Engineer: The target is a bacterial DUF2007 domain-containing protein, with this sequence: MNWVTVHKANGVTAAEILKNMLESFGIPARVSYEAAGKIYGLTMDGMGVAALLVPENRAQEAQDILAEHFTVEA

The starting minibinder is: MSRNQRLLLIFIGFLLAVADELIANPSPRLKNQLGRAAEGARERYSDPDAKELIKLAFKIKNAKSKEELREIKKELYKARKRIAAQ

Predicted structure:
């Protein structure tokens, strides 16, 4: 099963809240610093950035939910 | 269960998680984020259940104590039970 990034959050707390929201829709989700720093490294300013990942086959559903949420936010 | 009902229940879960985070770690930034989401939801959702949850989101944003947040969580649990029974 391939996991894909559907969102990059500024901060672990923000990513975790979004993860919780997606999981409430029945979408598996993960927060990862490793995916956010794909070049690798402690040299990236990724300490404040966390990636939100979902299974590839749920990515469109998650993106639609996230887009609706962030559309309301904007 | 309709998609609207499902979104309402998920929104309750989201609000409970935000309330819990604010009880543990007060955060003006998180309160502002919640307020923006609630404002947008108010523009999108017009049914009475959505209006109730949006009011609770604003109560969370404006809460001045952990005790107030705990009372709001009780209201969220009541709403969750009622909406889930529809």
């Amino acid at each position: 099963m391939n996991w894909v990034t559907v969102h990059k959050a500024n901060g672990v707390t923000a990513a975790e809240i979004l993860k919780n929201m997606l999981e409430s829709f029945g979408i598996p989700a993960r927060v990862s610093y490793e995916a956010a720093g794909k070049i690798y490294g402690l040299t990236m300013d990724g300490m404040g950035v966390a990636a939100l990942l979902v299974p590839e086959n749920r990515a469109q559903e998650a993106q639609d939910i996230l887009a609706e949420h962030f559309t309301v936010e904007a | 269960m309709s998609r609207n009902q499902r979104l309402l229940l998920i929104f309750i879960g989201f609000l409970l998680a935000v309330a819990d985070e604010l009880i543990a770690n007060p955060s003006p930034r998180l309160k502002n984020q919640l307020g923006r989401a609630a404002e947008g939801a108010r523009e999108r959702y017009s049914d009475p259940d959505a209006k109730e949850l949006i009011k609770l989101a604003f109560k969370i944003k404006n809460a001045k104590s952990k005790e107030e947040l705990r009372e709001i969580k009780k209201e969220l649990y009541k709403a969750r039970k009622r909406i889930a029974a529809q």

Analyst: Every structure and binding effect here is predicted computationally, not measured.

Engineer: What does A37H+G40K do in the binder's second helix?

Analyst: It is computed to be unfavorable. Neither the start nor the variant has a reliable placement on the target, so contacts cannot explain why.

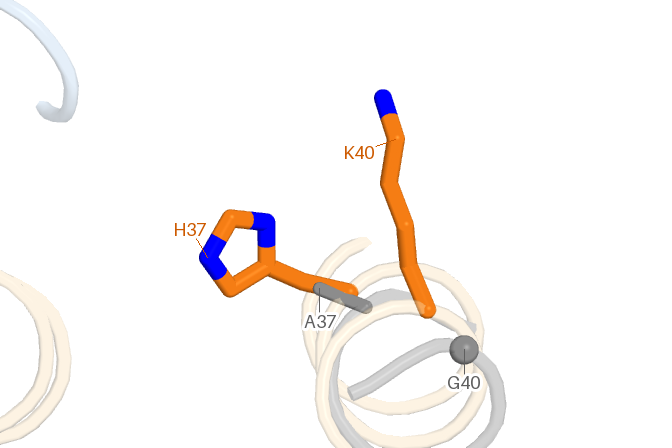
A37H+G40K, with no target residue nearby; close-ups show old side chains in gray, new ones in orange and target residues in blue. Each close-up shows one of several predicted models, with close polar atoms joined by dashes; the text counts only contacts that most of the models share.

Engineer: And R6L+R44D, which removes an arginine from each of the first two helices?

Analyst: That is computed to be unfavorable too. The binder becomes less positive, but its position remains uncertain.

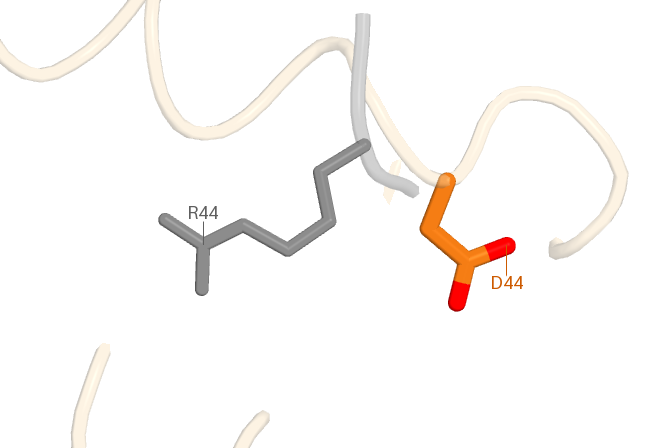
R44D, with no target residue close enough to draw.

Engineer: What about F14Y+D20N in helix 1?

Analyst: The pair is computed to be roughly neutral. Adding a hydroxyl and removing a charge leaves the placement unresolved.

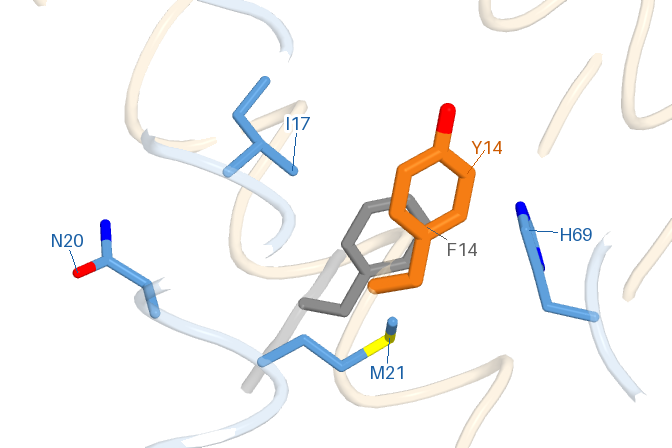
F14Y with target I17, N20, M21 and H69.

Engineer: How does A17G+D47N+R80Q fare?

Analyst: The computed effect is unfavorable. These mutations fall in helix 1, a loop and helix 4, and yield no trustworthy contacts to interpret.

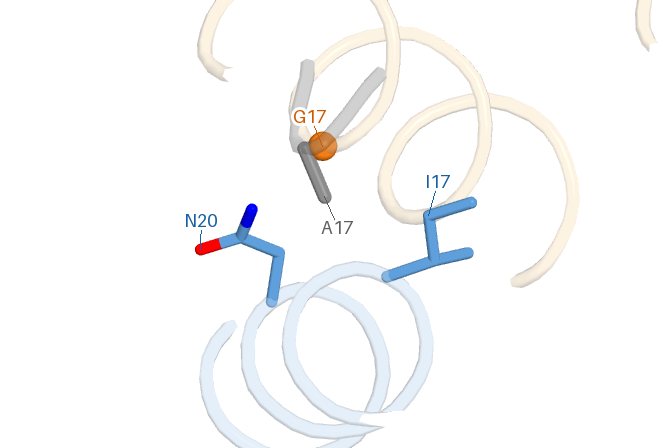
A17G with target I17 and N20.

Engineer: And L7V+F14Y+A41G?

Analyst: Also unfavorable in the computation, and still without a settled binding mode. Valine and glycine suit helices less well than the residues they replace, which may contribute.

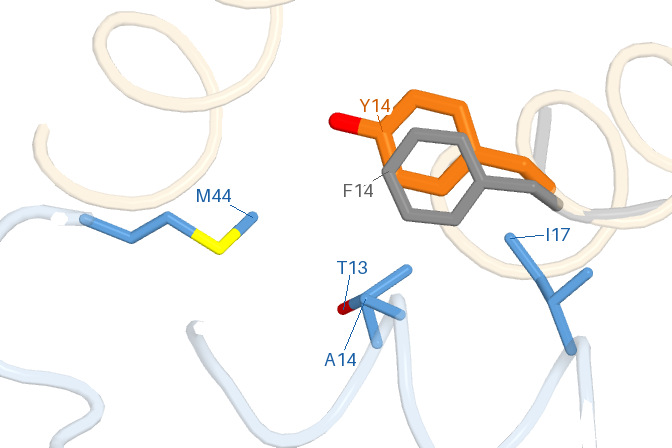
F14Y with target T13, A14, I17 and M44.

Engineer: What about a tryptophan in each of the first two helices, I10W+A41W?

Analyst: They are computed to be unfavorable. The added aromatic surface brings no well-defined interface.

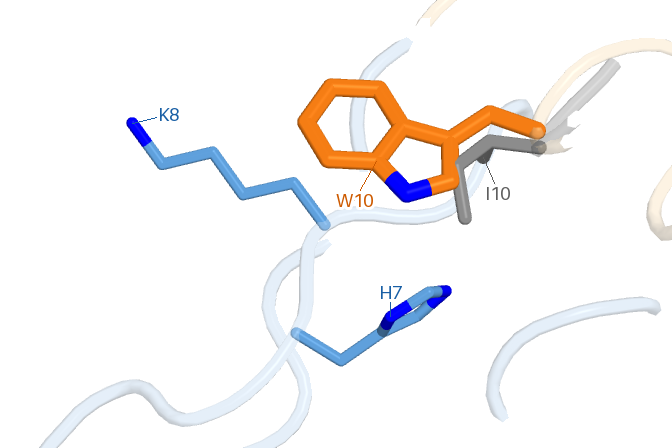
I10W with target H7 and K8.

Engineer: Next is A17W+Q33M, on the same two helices.

Analyst: This too is computed to be unfavorable. Both positions become more hydrophobic, yet the docking stays uncertain. The start remains the current lead.

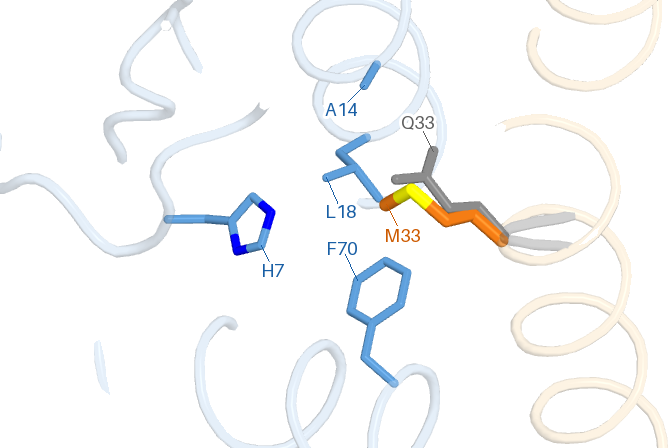
Q33M with target H7, A14, L18 and F70.

Engineer: What does A17G+A37H+A41V give?

Analyst: It is computed to be strongly favorable and becomes the current lead. A credible interface appears. Binder H37 lies against target H69, V72 and E73, hydrogen-bonding to E73. Binder V41 also meets target V72, while binder G17 grazes target I17 and N20.

Histidine offers both a flat ring and a polar partner for glutamate, valine adds nonpolar contact, and glycine probably permits a close approach. A17G and A37H each appeared in an unfavorable round earlier, so the combination seems to matter, and no single mutation can take the credit.

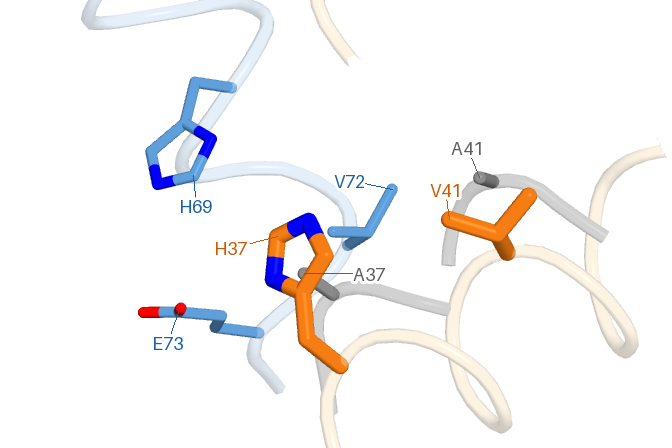
A37H+A41V with target H69, V72 and E73.

Engineer: On that lead, what does H37Y+G40M do?

Analyst: It is computed to be strongly unfavorable, and the placement becomes unreliable. Tyrosine may be too long to reproduce binder H37's bond to target E73. Binder G40 only brushed target V72, so methionine could also crowd that spot.

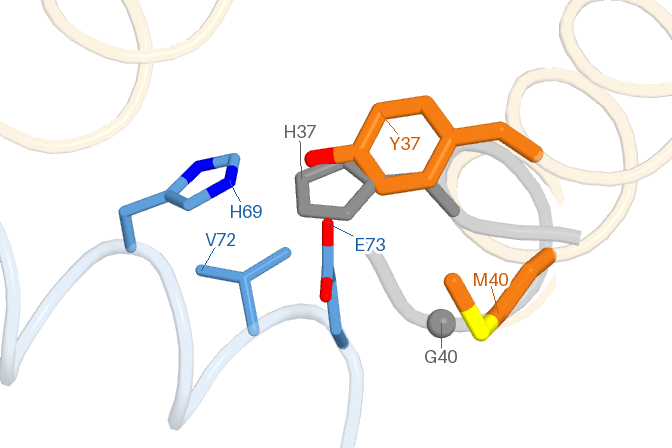
H37Y+G40M with target H69, V72 and E73.

Engineer: And R6P+E21Q+R44M?

Analyst: The computed effect is heavily unfavorable, with no dependable pose left. In the lead, binder R6 forms a salt bridge with target E68, binder E21 hydrogen-bonds to target T13, and binder R44 to the backbone of target T71 and V72. Proline and methionine cannot replace those arginine interactions, and proline may also distort helix 1.

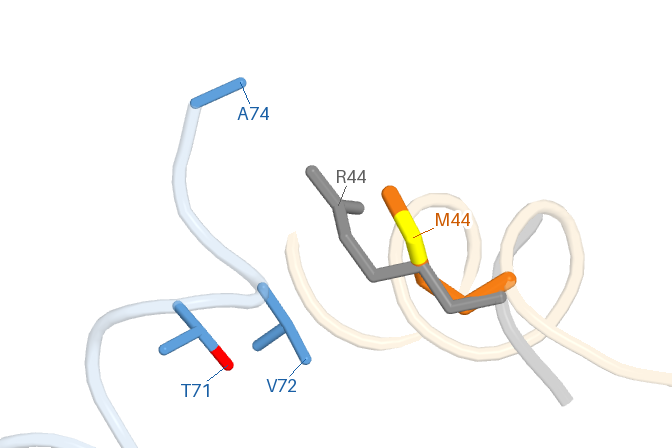
R44M, overlaid on the lead's pose, with target T71, V72 and A74.

Engineer: How about D20N+P48A?

Analyst: This is computed to be strongly favorable, giving a new current lead. Binder D20 had only slight contact with target N20, whereas the new asparagine hydrogen-bonds to it. An amide can both donate and accept such bonds, which suits that partner. Position 48 makes no consistent target contact either way, though alanine might steady helix 3.

Meanwhile, binder E21 loses its bond to target T13 and settles against the like-charged target E16, hardly an obvious benefit. The two mutations' shares of the gain are unknown.

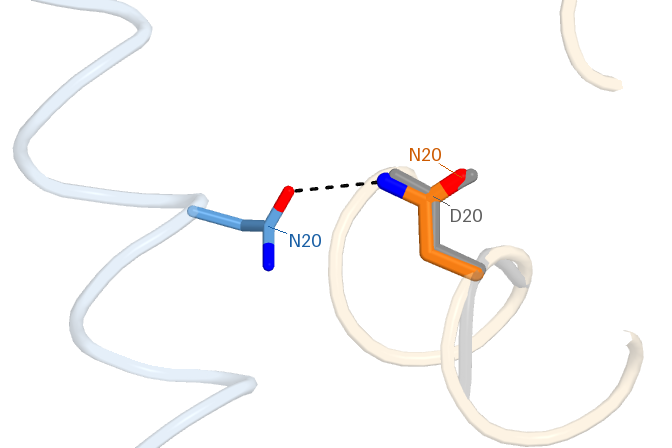
Binder D20N with target N20.

Engineer: What happens with R6H+L30Y?

Analyst: It is computed to be strongly unfavorable. Binder position 6 loses its salt bridge to target E68 and all regular target contact. Binder Y30 keeps the leucine's contact with target I17 and also reaches T13. The shorter, mostly uncharged histidine is a plausible cause, though the tyrosine is not cleared.

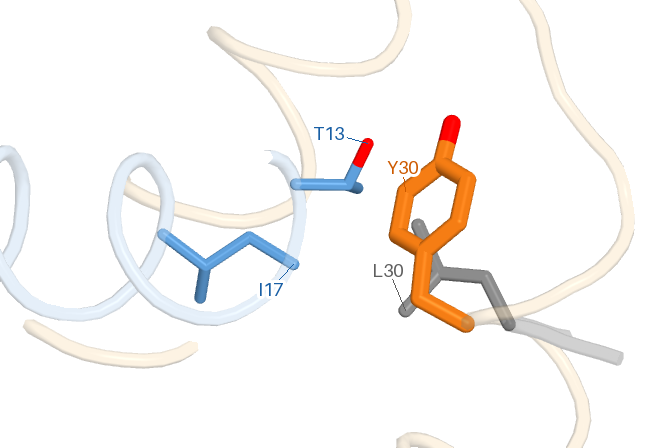
L30Y with target T13 and I17.

Engineer: And F14T+L30F+H37F?

Analyst: Markedly unfavorable, as computed, and the docking loses definition. Binder F14 spanned target I17 and H69, a gap that threonine is probably too small to fill. Phenylalanine adds bulk where binder L30 met target I17, and at position 37 it cannot hydrogen-bond to target E73.

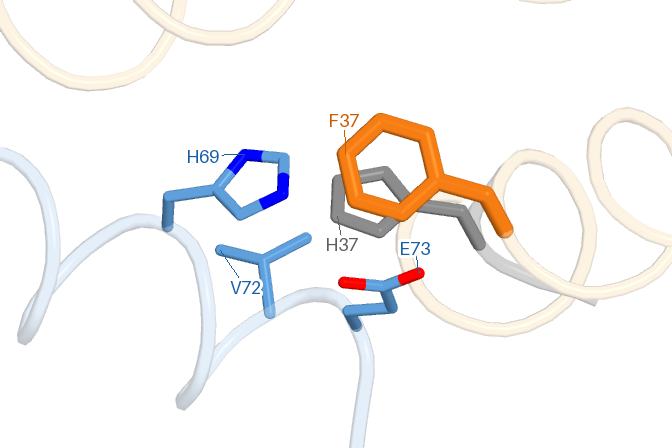
H37F with target H69, V72 and E73.

Engineer: What about N4L+A24K, near the two ends of helix 1?

Analyst: The pair is computed to be favorable and joins the current lead. Neither position holds a lasting target contact, before or after. Elsewhere, binder I10 gains contact with target M21, and binder L7 loses contact with target E68. The helix may sit a little differently, but the contacts offer no direct explanation.

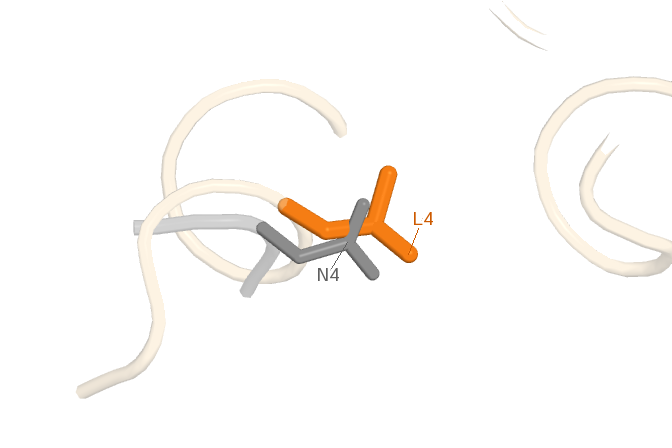
N4L, with no target residue close enough to draw.

Engineer: How does R6K+L9Y compare?

Analyst: It is computed to be strongly unfavorable. Binder K6 keeps the positive charge but rests against target F25, and the salt bridge to target E68 disappears. Binder Y9 touches target F25, as the leucine did. Arginine's reach and geometry may matter beyond its charge, although the bulkier Y9 could share the blame.

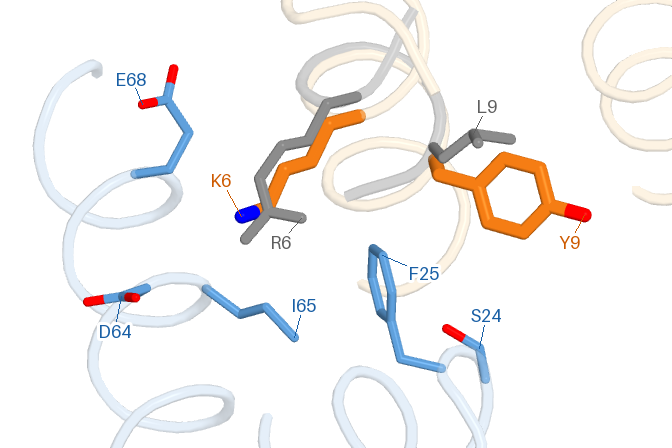
R6K+L9Y with target S24, F25, D64, I65 and E68.

Engineer: And L9M+G13V+H37L?

Analyst: The computation finds it sharply unfavorable, with no convincing placement. Binder G13 skimmed target N20, M21 and S24, so a branched valine may not fit. Leucine at 37 cannot bond to target E73. Whether methionine could replace binder L9 against target F25 stays unclear.

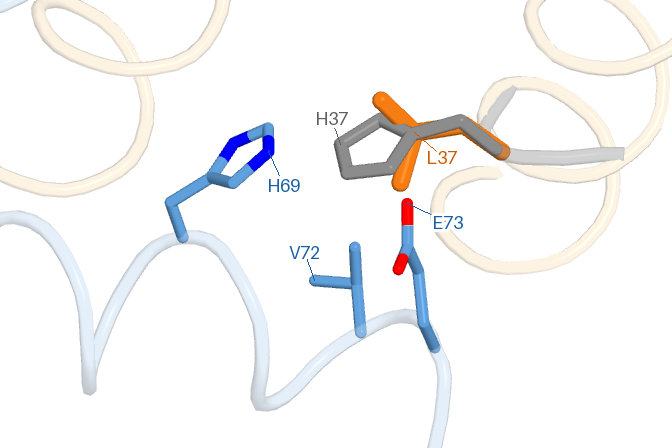
H37L, overlaid on the lead's pose, with target H69, V72 and E73.

Engineer: What does G17F+E21R+H37N do?

Analyst: It is computed to be strongly unfavorable, and the pose again becomes uncertain. In the lead, binder G17's backbone hydrogen-bonds to target N20, an approach that phenylalanine would probably obstruct. Asparagine at 37 stays polar but lacks the ring that lay against target H69 and V72. Arginine at 21 might seem a better match for target E16, but any benefit is hidden in this combination.

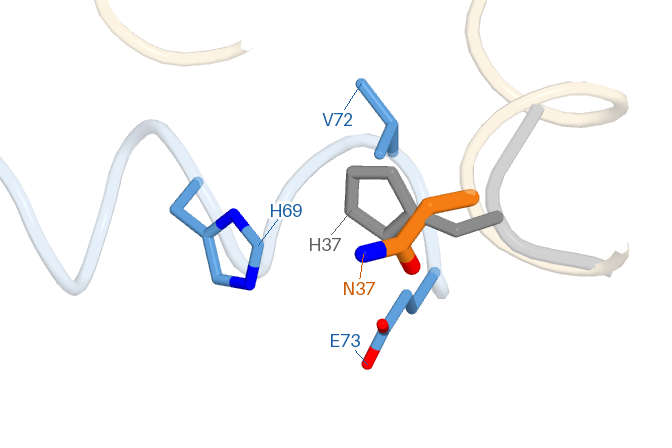
H37N, overlaid on the lead's pose, with target H69, V72 and E73.

Engineer: Which design is best overall?

Analyst: The one carrying N4L+A17G+D20N+A24K+A37H+A41V+P48A. It is computed to be far more favorable than the start, with a confidently predicted interface. Its sequence is: MSRLQRLLLIFIGFLLGVANELIKNPSPRLKNQLGRHAEGVRERYSDADAKELIKLAFKIKNAKSKEELREIKKELYKARKRIAAQ

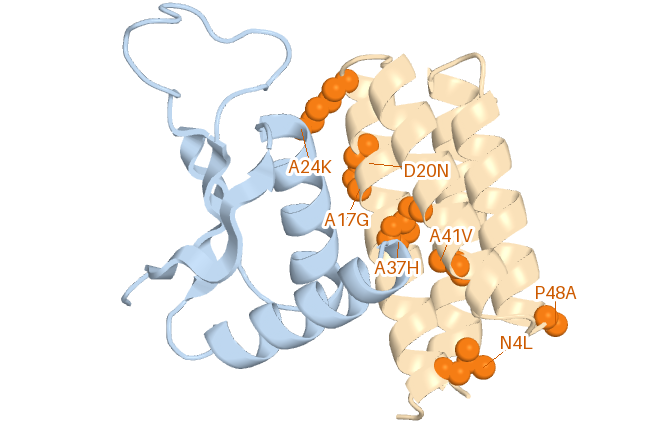
The final complex, with the target pale blue, the binder pale orange and side chains that differ from the start as orange spheres.

Engineer: So what does this target want from a binder?

Analyst: The predictions favor two helices with nonpolar side chains covering a largely helical patch. Binder L9 meets target F25, and binder I10 sits among target M21, F25, I65, E68 and H69. Binder F14, V18 and L30 surround target I17, with F14 also reaching H69, while binder V41 covers target V72.

They also favor specific polar partners around that patch: arginine at binder position 6 for target E68, histidine at 37 for target E73, and arginine at 44 for the target backbone at V72 and A74. Glycine at binder positions 13 and 17 appears to let helix 1 lie close to target N20. Asparagine at binder position 20 arrived with a large predicted gain, although its hydrogen bond is not among the final design's main contacts. Binder E21 touches target T13, E16 and I17, but its best charge is unresolved.

The predictions argue against adding bulk at those two glycines or replacing binder R6, H37 or R44, even with similar residues. Since every round changed several positions together, these preferences remain inferences.